# Designing a minibinder for the Cgi121 subunit of KEOPS

How does one small protein satisfy a surface that is greasy in one place and charged in the next? The target is Cgi121, a subunit of the KEOPS complex, from Methanomicrobia. The site offers leucines and an isoleucine that favor nonpolar partners, but acids, an arginine and polar loops lie among them. Structures and binding outcomes here are all computed; nothing has been measured.

Target sequence: MNQNQRHNPERELNCKIVAGNVSISNVDGFLSALRNLAHKYAVTIQALDAELIAGEEHIMSAVEKALRAVTRQKSITSDLGLEILLYAAGKRQIERALAMGVSEDGKKVAIVIVATSEGRDLECVAEEVKRQIELHEVPIEELEIYSENKKEKLKNFFGITEAEIKAVGEKKLNMLVLERVALLDVLK

Starting minibinder: MKLTDEEIDELMEKYKEYRKEGGPSGDAALFAFFDENVDKDDEDFESNFMRLYPVYLKALEEGEL

A model of the two together, with the target as the first chain:
Amino acid sequence: MNQNQRHNPERELNCKIVAGNVSISNVDGFLSALRNLAHKYAVTIQALDAELIAGEEHIMSAVEKALRAVTRQKSITSDLGLEILLYAAGKRQIERALAMGVSEDGKKVAIVIVATSEGRDLECVAEEVKRQIELHEVPIEELEIYSENKKEKLKNFFGITEAEIKAVGEKKLNMLVLERVALLDVLK
Amino acid sequence: MKLTDEEIDELMEKYKEYRKEGGPSGDAALFAFFDENVDKDDEDFESNFMRLYPVYLKALEEGEL
């Protein structure tokens, strides 16, 4: 039975996404703060470079696919955060997945918080994350507002061609990214 | 060649020293460090990194980086 036939009407992801601006001078320190919060609240917290994120659906699709891969024992890592990066990057390459994360030049991030068990207050976790990393939150809709620099980064990272842009229009760049990552099979 | 647990731990200690000397931080930087210290053509390259990664994550949680 495939996924579409089994539970097509109900796919509930217990996750929350916050987007915002940060100042990161020490990536290890930044990641340490998130890891410690993740353990404290028994959730997964993954930071992504917002300049490589096409929008909210890009992250939600990656989370759904990563959770499915773990459930089917097809994941390549026991760390759900890294699985999310792999699916967000759209290729089974560790280096590429880690490039979706934050860097020392990171200014714009998206933080996804995922609970795999019931009873987690993700709003409370999100508030503590924002305070600990000093995130200046922006509306999630800003992930789909592309500067010229962001358009170029998305095209380069996901290998989107001028022919594809001409076929669907520049305003559909987000859909081209979603299509490109939809075909990923991280196993084999 | 599959790296031993001791070899993985040694790589982690070398990375820690690299960081003290001003090397870049973050898990992408860890990957770049690993790539410079392990034969990229090794058939176990990726699996060896995936054995190093949990050690890195534990070091992060313990404030060792």

The starting binder lays helices 2 and 3 over the target's Leu98, Ile94 and Leu82. Its Arg19, Ser25, Gly26 and Tyr56 gather around the target's Asp28, while its Glu61 pairs with the target's Arg35. This is the first current lead, and each trial changes whichever design holds that place.

## Trial 1: D27T, V38T, E46F

Problem: On helix 2, the binder's Asp27 rests on target Leu98. On helix 3, Glu46 lies against target Ile94, and loop residue Val38 has no steady partner. What happens when the three become threonine, threonine and phenylalanine?

Solution: Predicted binding is far weaker, so the current lead stays. Thr27 only grazes Leu31 and Leu98, Thr38 still touches nothing steadily, and Phe46 keeps Ile94. Binder Tyr53 also loses Leu98. The thinner contact on Leu98 may contribute, but it hardly explains so large a drop.

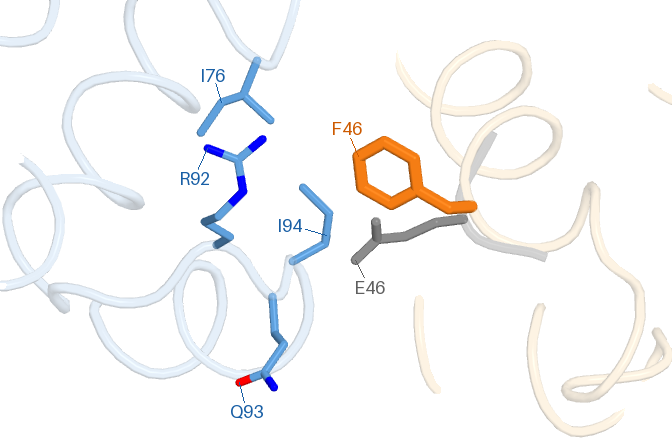
The E46F substitution, with the old side chain in gray, the new one in orange and target residues Ile76, Arg92, Gln93 and Ile94 in blue. Each close-up shows one of several predicted models, with close polar atoms joined by dashes; some don't hold up in repeat predictions, and the text doesn't count them.

## Trial 2: M50Y, L65A

Problem: Met50, on helix 3, nestles among target Thr77, Leu82 and Ile94. Leu65, at the binder's end, covers part of Asp28. Can tyrosine and alanine take over?

Solution: Predicted affinity falls, and neither substitution is kept. Tyr50 holds all of Met50's contacts and adds Ile76, whereas Ala65 merely brushes Asp28. Glu61 gains a backbone hydrogen bond to Asn36, but Ser25 loses its contacts with Val27 and its packing against Asp28. The smaller Ala65 probably gives up useful surface, though the pair cannot be separated.

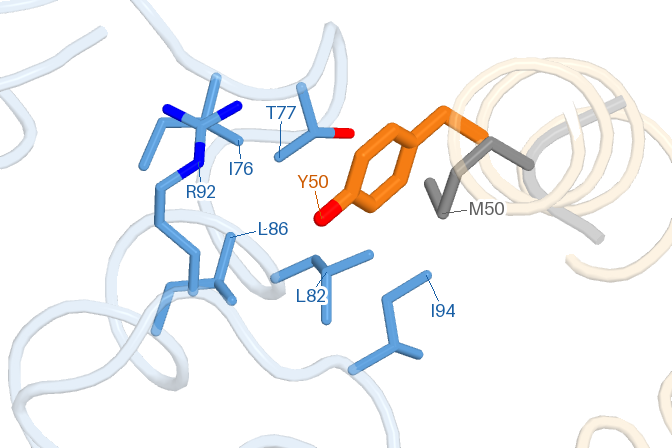
The M50Y substitution beside target residues Ile76, Thr77, Leu82, Leu86, Arg92 and Ile94.

## Trial 3: Y56Q, E61D

Problem: Two helix 3 residues meet polar partners. Tyr56 hydrogen-bonds to target Asp28; Glu61 forms a salt bridge with Arg35, a hydrogen bond with His39, and rests on both. Do glutamine and the shorter aspartate suffice?

Solution: The model makes this variant much less likely to bind, and the lead is unchanged. Gln56 finds no steady contact. Asp61 keeps the salt bridge and hydrogen bond but not the packing, and Ser25 again loses Val27 and its packing on Asp28. Losing tyrosine's bond to Asp28 is a plausible part of the cause.

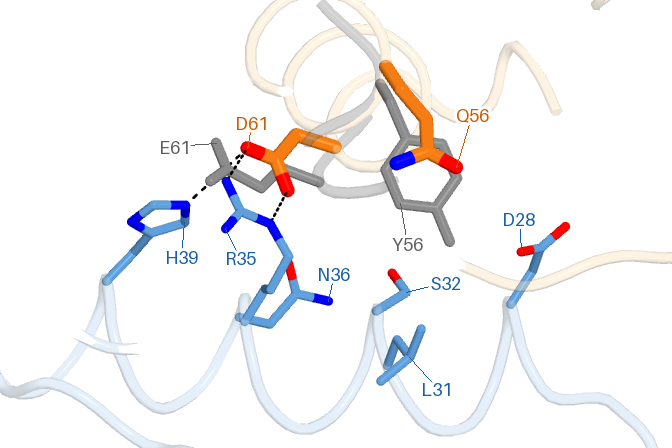
The E61D and Y56Q substitutions, with target residues Asp28, Leu31, Ser32, Arg35, Asn36 and His39.

## Trial 4: D27N, M50F

Problem: Asp27 sits on Leu98, and Met50 on Thr77, Leu82 and Ile94. Asparagine removes the charge at the first; phenylalanine puts an aromatic ring at the second. Is more greasy contact enough?

Solution: The predicted effect is negative, and the lead holds. Asn27 keeps Leu98, while Phe50 retains the old contacts and adds Ile76 and Leu86. Elsewhere Ser25 loses its packing on Val27, and Tyr53 its contact with Leu98. The contacts do not clearly explain the fall, but extra nonpolar contact evidently does not guarantee a gain.

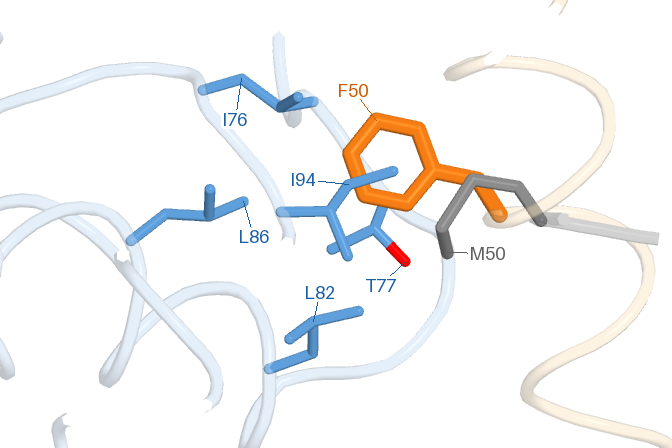
The M50F substitution among target residues Ile76, Thr77, Leu82, Leu86 and Ile94.

## Trial 5: M50D, P54M

Problem: Now Met50, with the same three neighbors, becomes a charged aspartate. One turn along helix 3, Pro54, which has no steady target contact, becomes methionine. What can an acid do here?

Solution: Predicted affinity rises, and both substitutions enter the current lead. Asp50 lets go of Leu82 and Ile94, rests on Thr77 and Ser78, and hydrogen-bonds to Ser78's side chain and backbone. Met54 reaches Ser78 and Asp79. Ser25 and Asp27 also gain contacts, while Ser25 and Tyr53 lose others. An acid probably suits polar Ser78 better than a greasy side chain does, though Met54 may share the credit.

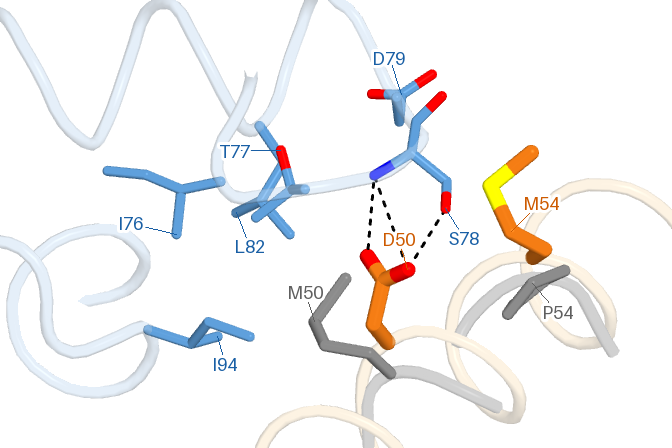
The M50D and P54M substitutions, with target residues Ile76, Thr77, Ser78, Asp79, Leu82 and Ile94.

## Trial 6: D27L, Y53W, G63N

Problem: In the new lead, Asp27 touches Leu31 and Leu98, Tyr53 touches Asp79 and Leu82, and Gly63 touches nothing steadily. Would leucine, tryptophan and asparagine serve better?

Solution: Predicted binding is much weaker, and the lead remains. The model settles on no reliable arrangement, so there are no new contacts to interpret, and the trial cannot say which substitution does the harm.

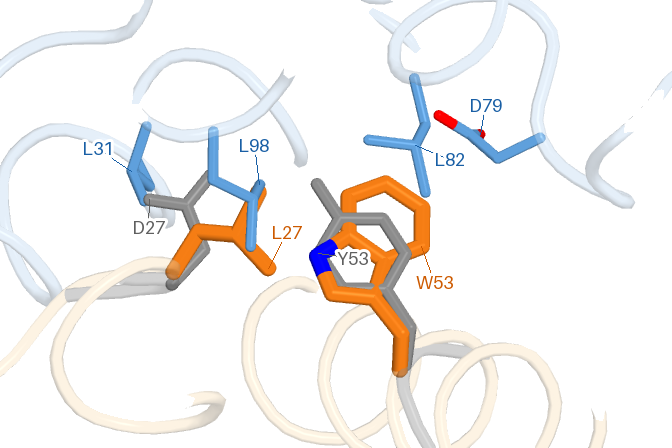
The D27L and Y53W substitutions, laid onto the earlier design's pose, near target residues Leu31, Asp79, Leu82 and Leu98.

## Trial 7: Y15W, A28K, E46I

Problem: Tyr15, on helix 1, hydrogen-bonds to Asp28. Ala28 just grazes Leu98. Glu46 rests on Ile94 and hydrogen-bonds to its backbone. What follows from tryptophan, lysine and isoleucine?

Solution: Predicted affinity barely moves, and the lead is kept as it was. Trp15 has no steady contact and Ile46 only skims Ile76, Arg92 and Ile94, but Lys28 lies along Leu98 and Ala99. The longer side chain at position 28 may offset losses elsewhere.

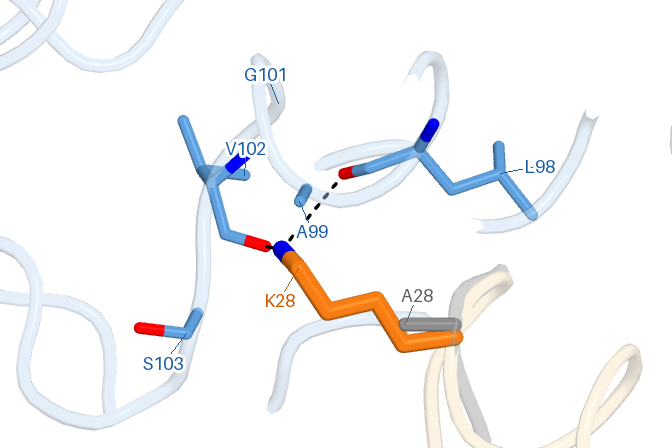
The A28K substitution with target residues Leu98, Ala99, Gly101, Val102 and Ser103.

## Trial 8: Y15F, Y53W, A59K

Problem: Tyr15 bonds to Asp28, Tyr53 rests on Asp79 and Leu82, and Ala59 meets nothing. Suppose they become phenylalanine, tryptophan and lysine: does a larger ring at 53 pay for a lost hydroxyl at 15?

Solution: By the model, binding is about as likely as before, so the lead does not change. Phe15 and Lys59 lack steady contacts. Trp53 keeps Asp79 and Leu82, adds Leu98 and hydrogen-bonds to Asp79. Ser25, however, loses bonds to Asn26 and to the backbones of Val27 and Asp28. Gains at the larger Trp53 may balance these losses.

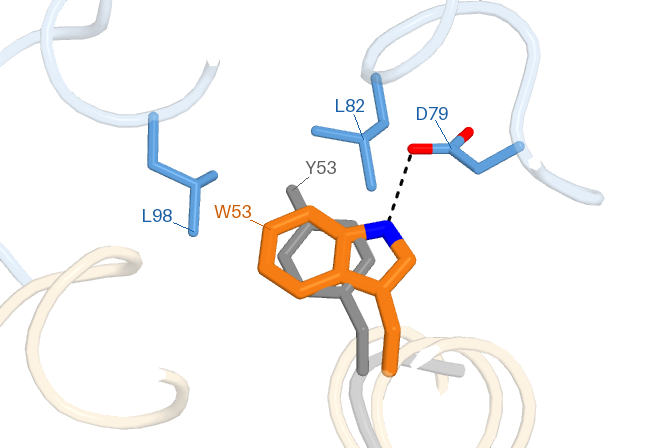
The Y53W substitution with target residues Asp79, Leu82 and Leu98.

## Trial 9: Y56F, E61R

Problem: Tyr56 bonds to Asp28 and rests on it; Glu61 pairs with Arg35 and also touches His39. What if the first loses its hydroxyl and the second reverses its charge?

Solution: The pair is predicted to diminish binding severely, and the lead survives. No trustworthy pose emerges. Arg61 would bring positive charge toward the target's own Arg35, a likely source of repulsion, but Phe56 could be equally responsible.

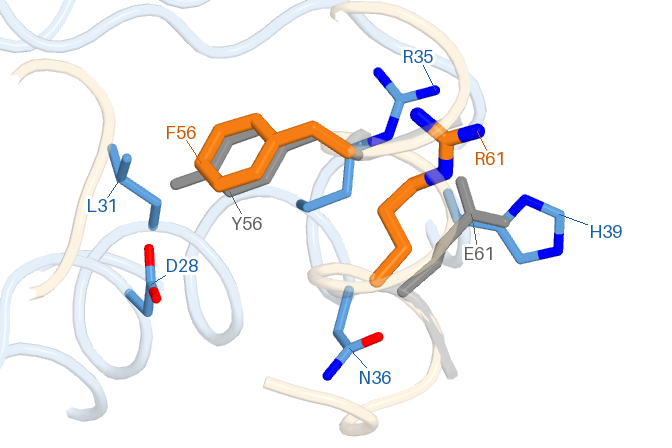
The E61R and Y56F substitutions, laid onto the earlier design's pose, near target residues Asp28, Leu31, Arg35, Asn36 and His39.

## Trial 10: G26L, D27N, E46D

Problem: Gly26 gives a backbone hydrogen bond to Asp28, Asp27 touches Leu31 and Leu98, and Glu46 holds Ile94. Can this region accept leucine, asparagine and a shorter acid?

Solution: Predicted affinity falls sharply, leaving the lead in place. The model finds no dependable pose. Leucine adds bulk where glycine has no side chain, which may disturb the loop, but the three changes are not isolated.

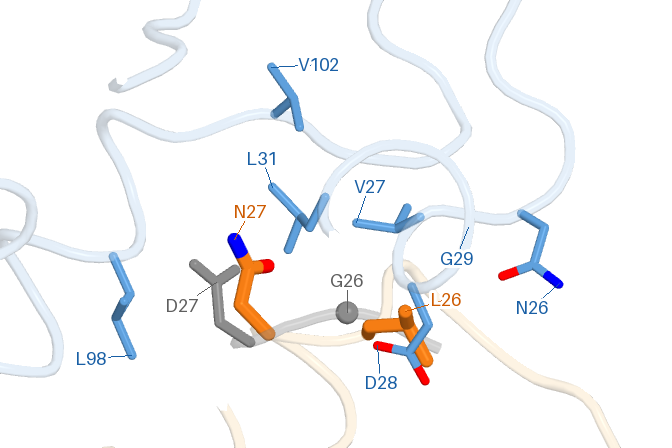
The D27N and G26L substitutions, laid onto the earlier design's pose, near target residues Asn26, Val27, Asp28, Gly29, Leu31, Leu98 and Val102.

## Trial 11: S25P, D27F

Problem: Ser25's side chain bonds to Asn26 and to the backbones of Val27 and Asp28. Asp27 rests on Leu31 and Leu98. Could proline and phenylalanine replace them?

Solution: The predicted effect is strongly negative; the lead stands. Again there is no reliable pose to read. Proline has no hydroxyl, so it cannot make serine's side-chain hydrogen bonds, a probable handicap. Phe27's share is unknown.

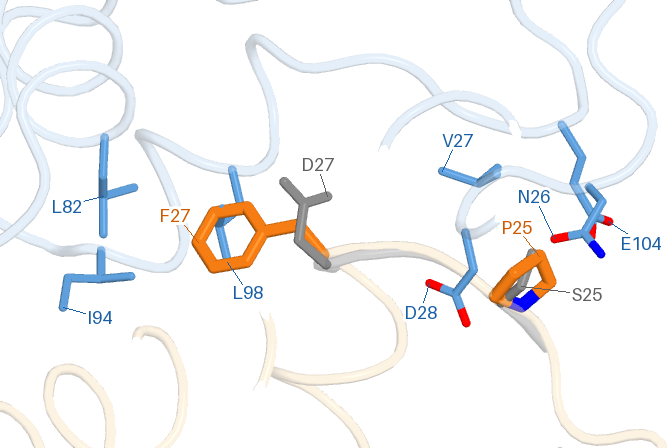
The D27F and S25P substitutions, laid onto the earlier design's pose, near target residues Asn26, Val27, Asp28, Leu82, Ile94, Leu98 and Glu104.

## Trial 12: A28I, E46F

Problem: Ala28 grazes Leu98, and Glu46 touches Ile94 and bonds to its backbone. Do two larger nonpolar side chains improve matters?

Solution: Predicted binding is essentially unchanged, so neither is adopted. Ile28 now sits firmly on Leu98, and Phe46 covers Ile76, Thr77 and Ile94 without Glu46's hydrogen bond. Greasy contact may simply be traded for a polar one.

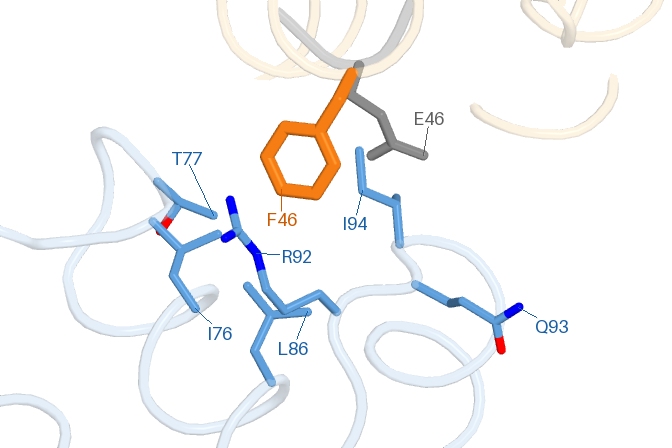
The E46F substitution with target residues Ile76, Thr77, Leu86, Arg92, Gln93 and Ile94.

## Trial 13: D27P, A28R, E62D

Problem: At the start of helix 2, Asp27 touches Leu31 and Leu98 and Ala28 grazes Leu98. Glu62, on helix 3, has no steady contact. What do proline, arginine and aspartate bring?

Solution: Predicted binding is stronger, and all three substitutions join the current lead. Pro27 keeps both leucines, Arg28 lies on Leu98, and Asp62 remains without contact. Ser25 loses its bond to Asp28's backbone, and Phe31 loses Ile94. The contacts do not account for the gain: lysine and isoleucine at 28 also reached Leu98, without a clear benefit.

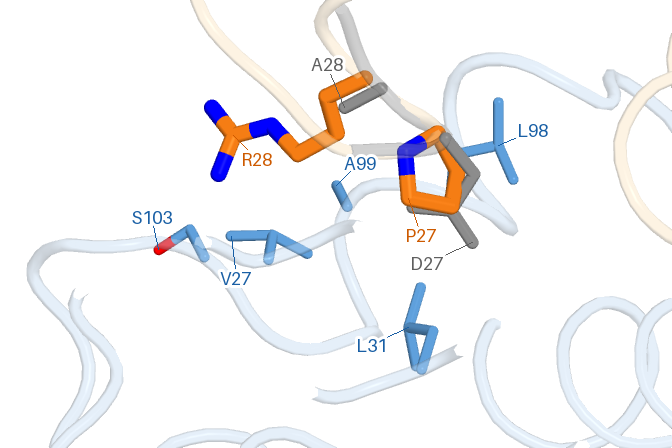
The D27P and A28R substitutions with target residues Val27, Leu31, Leu98, Ala99 and Ser103.

## Trial 14: F31K, K40I, L60S

Problem: Phe31 rests on Glu95 and Leu98, and Lys40 forms a salt bridge with Glu95. Leu60 covers Asp28, Leu31, Ser32 and Arg35. Can the charge move from 40 to 31 while serine replaces leucine?

Solution: The model makes binding much less likely, and the lead is retained. Lys31 does form the salt bridge and Ile40 loses it. Ser60 bonds to Ser32's backbone but loses all of leucine's packing. Pro27 and Arg28 also come off Leu98. Small, polar Ser60 probably leaves nonpolar surface uncovered, though the blame may be shared.

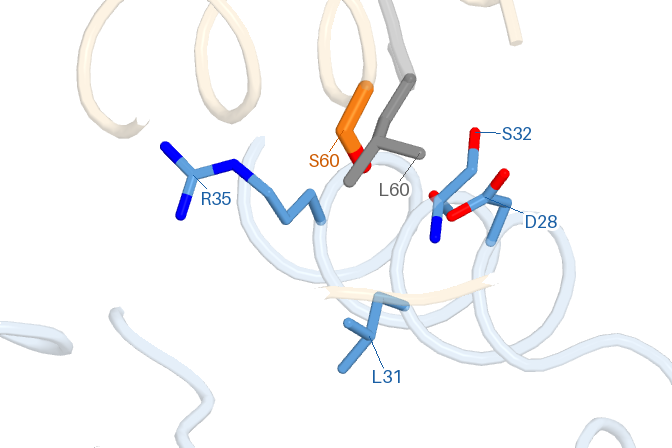
The L60S substitution with target residues Asp28, Leu31, Ser32 and Arg35.

## Trial 15: R19N, E46K

Problem: Arg19, on helix 1, bonds to Asn26 and forms a salt bridge with Asp28. Glu46 holds Ile94 and its backbone. How much do these charges matter?

Solution: The model sees no clear difference, and the lead is not replaced. Asn19 has no steady contact, while Lys46 still rests on Ile94 and bonds to Arg92's backbone. Ser25 regains its bond to Asp28's backbone, which may help to compensate.

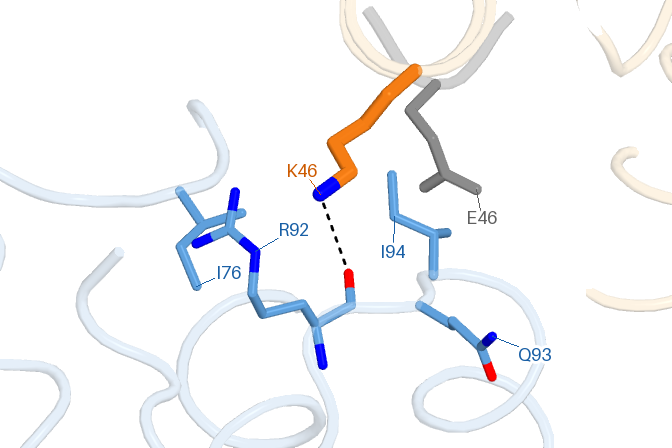
The E46K substitution with target residues Ile76, Arg92, Gln93 and Ile94.

## Trial 16: P27M, Y53W, E61Y

Problem: Pro27 touches Leu31 and Leu98, Tyr53 touches Asp79 and Leu82, and Glu61 rests on Arg35. What if methionine, tryptophan and tyrosine step in?

Solution: Predicted affinity drops steeply, and the lead stays. No pose is reliable enough to read. Tyr61 lacks the negative charge that suits Arg35, a possible factor, but Met27 is not cleared.

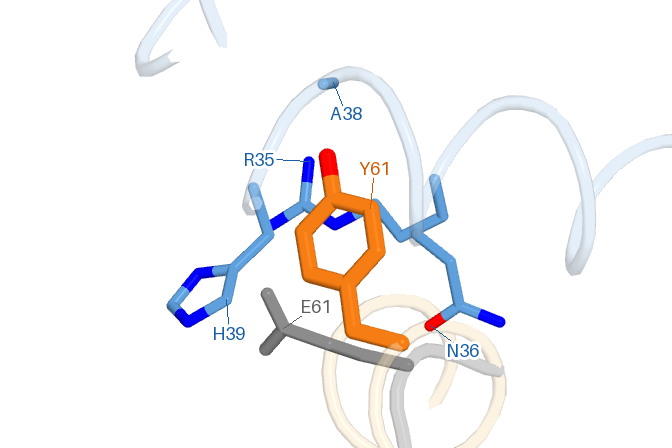
The E61Y substitution, laid onto the earlier design's pose, near target residues Arg35, Asn36, Ala38 and His39.

## Trial 17: Y56F, L57W

Problem: Tyr56 bonds to Asp28 and rests on it; its neighbor Leu57 touches Arg35 and Asp79. Are two aromatic side chains an adequate substitute?

Solution: These substitutions are predicted to diminish binding greatly, so the lead persists. Phe56 only skims Asp28. Trp57 touches Leu31 and Arg35 but leaves Asp79. Tyr15, Arg19 and Ser25 also lose hydrogen bonds nearby. The missing hydroxyl at 56 is a likely contributor.

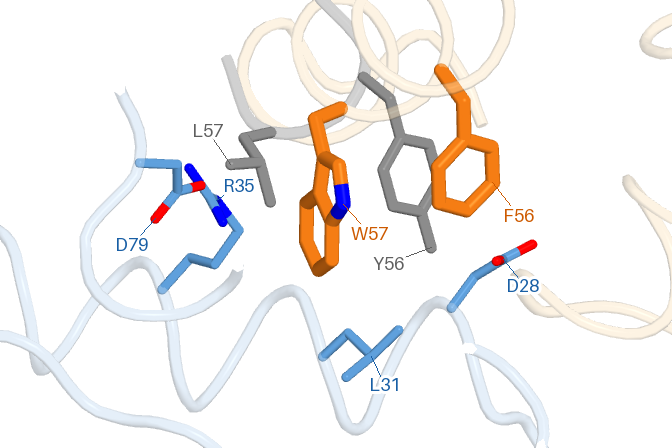
The L57W and Y56F substitutions with target residues Asp28, Leu31, Arg35 and Asp79.

## Trial 18: P27V, Y56N, E61H

Problem: Pro27 rests on Leu31 and Leu98, Tyr56 serves Asp28, and Glu61 lies on Arg35. Do valine, asparagine and histidine preserve those roles?

Solution: Predicted binding is far weaker, and the lead is unchanged. The model offers no confident arrangement. Asn56 is smaller than tyrosine and lacks its ring, which may cost contact with Asp28, but no single substitution can be blamed.

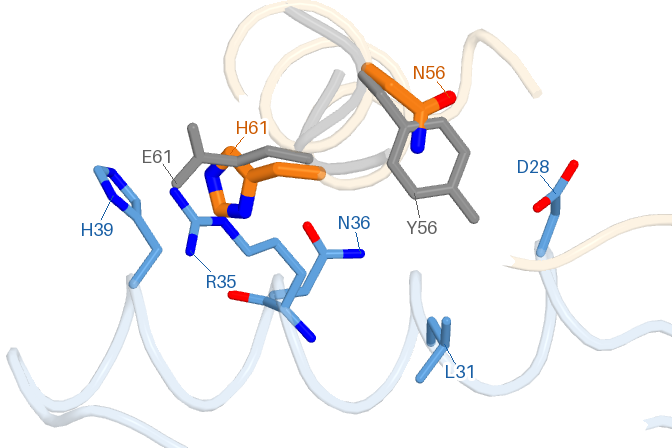
The E61H and Y56N substitutions, laid onto the earlier design's pose, near target residues Asp28, Leu31, Arg35, Asn36 and His39.

## The best design

The overall best is the lead formed in trial 13, carrying M50D, P54M, D27P, A28R and E62D. It is predicted to bind better than the starting design.

Final sequence: MKLTDEEIDELMEKYKEYRKEGGPSGPRALFAFFDENVDKDDEDFESNFDRLYMVYLKALEDGEL

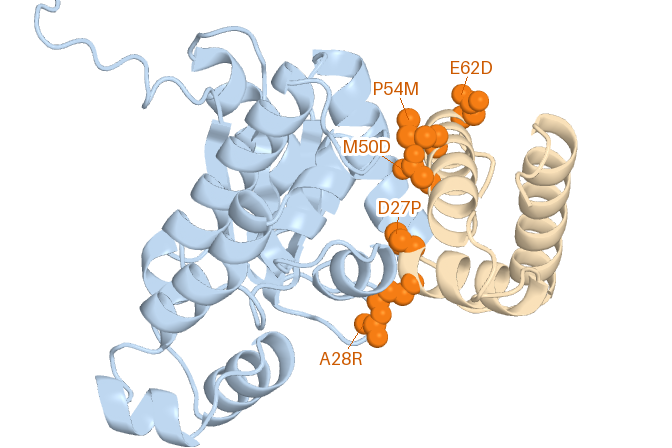
The whole final complex, with the target in pale blue, the binder in pale orange and the side chains that differ from the start as orange spheres.

## What this target wants from a binder

Around target Asp28, the predictions favor Tyr56: glutamine, asparagine and phenylalanine all appear in variants that fall far behind, though always with partners. Ser25 and Gly26 also look worth keeping, on the evidence of one combined trial each. Tyr15 and Arg19 touch Asp28 too, yet their replacements leave the prediction about level.

Facing Arg35, an acid at 61 is the safer choice; every substitution there belongs to a much weaker variant. Leu60 appears to supply useful nonpolar cover beside it, again without isolated proof.

Near Ser78, the predictions favor polar Asp50 with Met54 over a larger aromatic at 50. Against Leu31 and Leu98, Pro27 belongs to the best combination, while the other residues tried at 27 all sit in weaker ones. Position 28 accepts long or greasy side chains, and 46 tolerates several types. The habit to avoid is adding bulk or grease for its own sake: here, more contact often brings no predicted gain.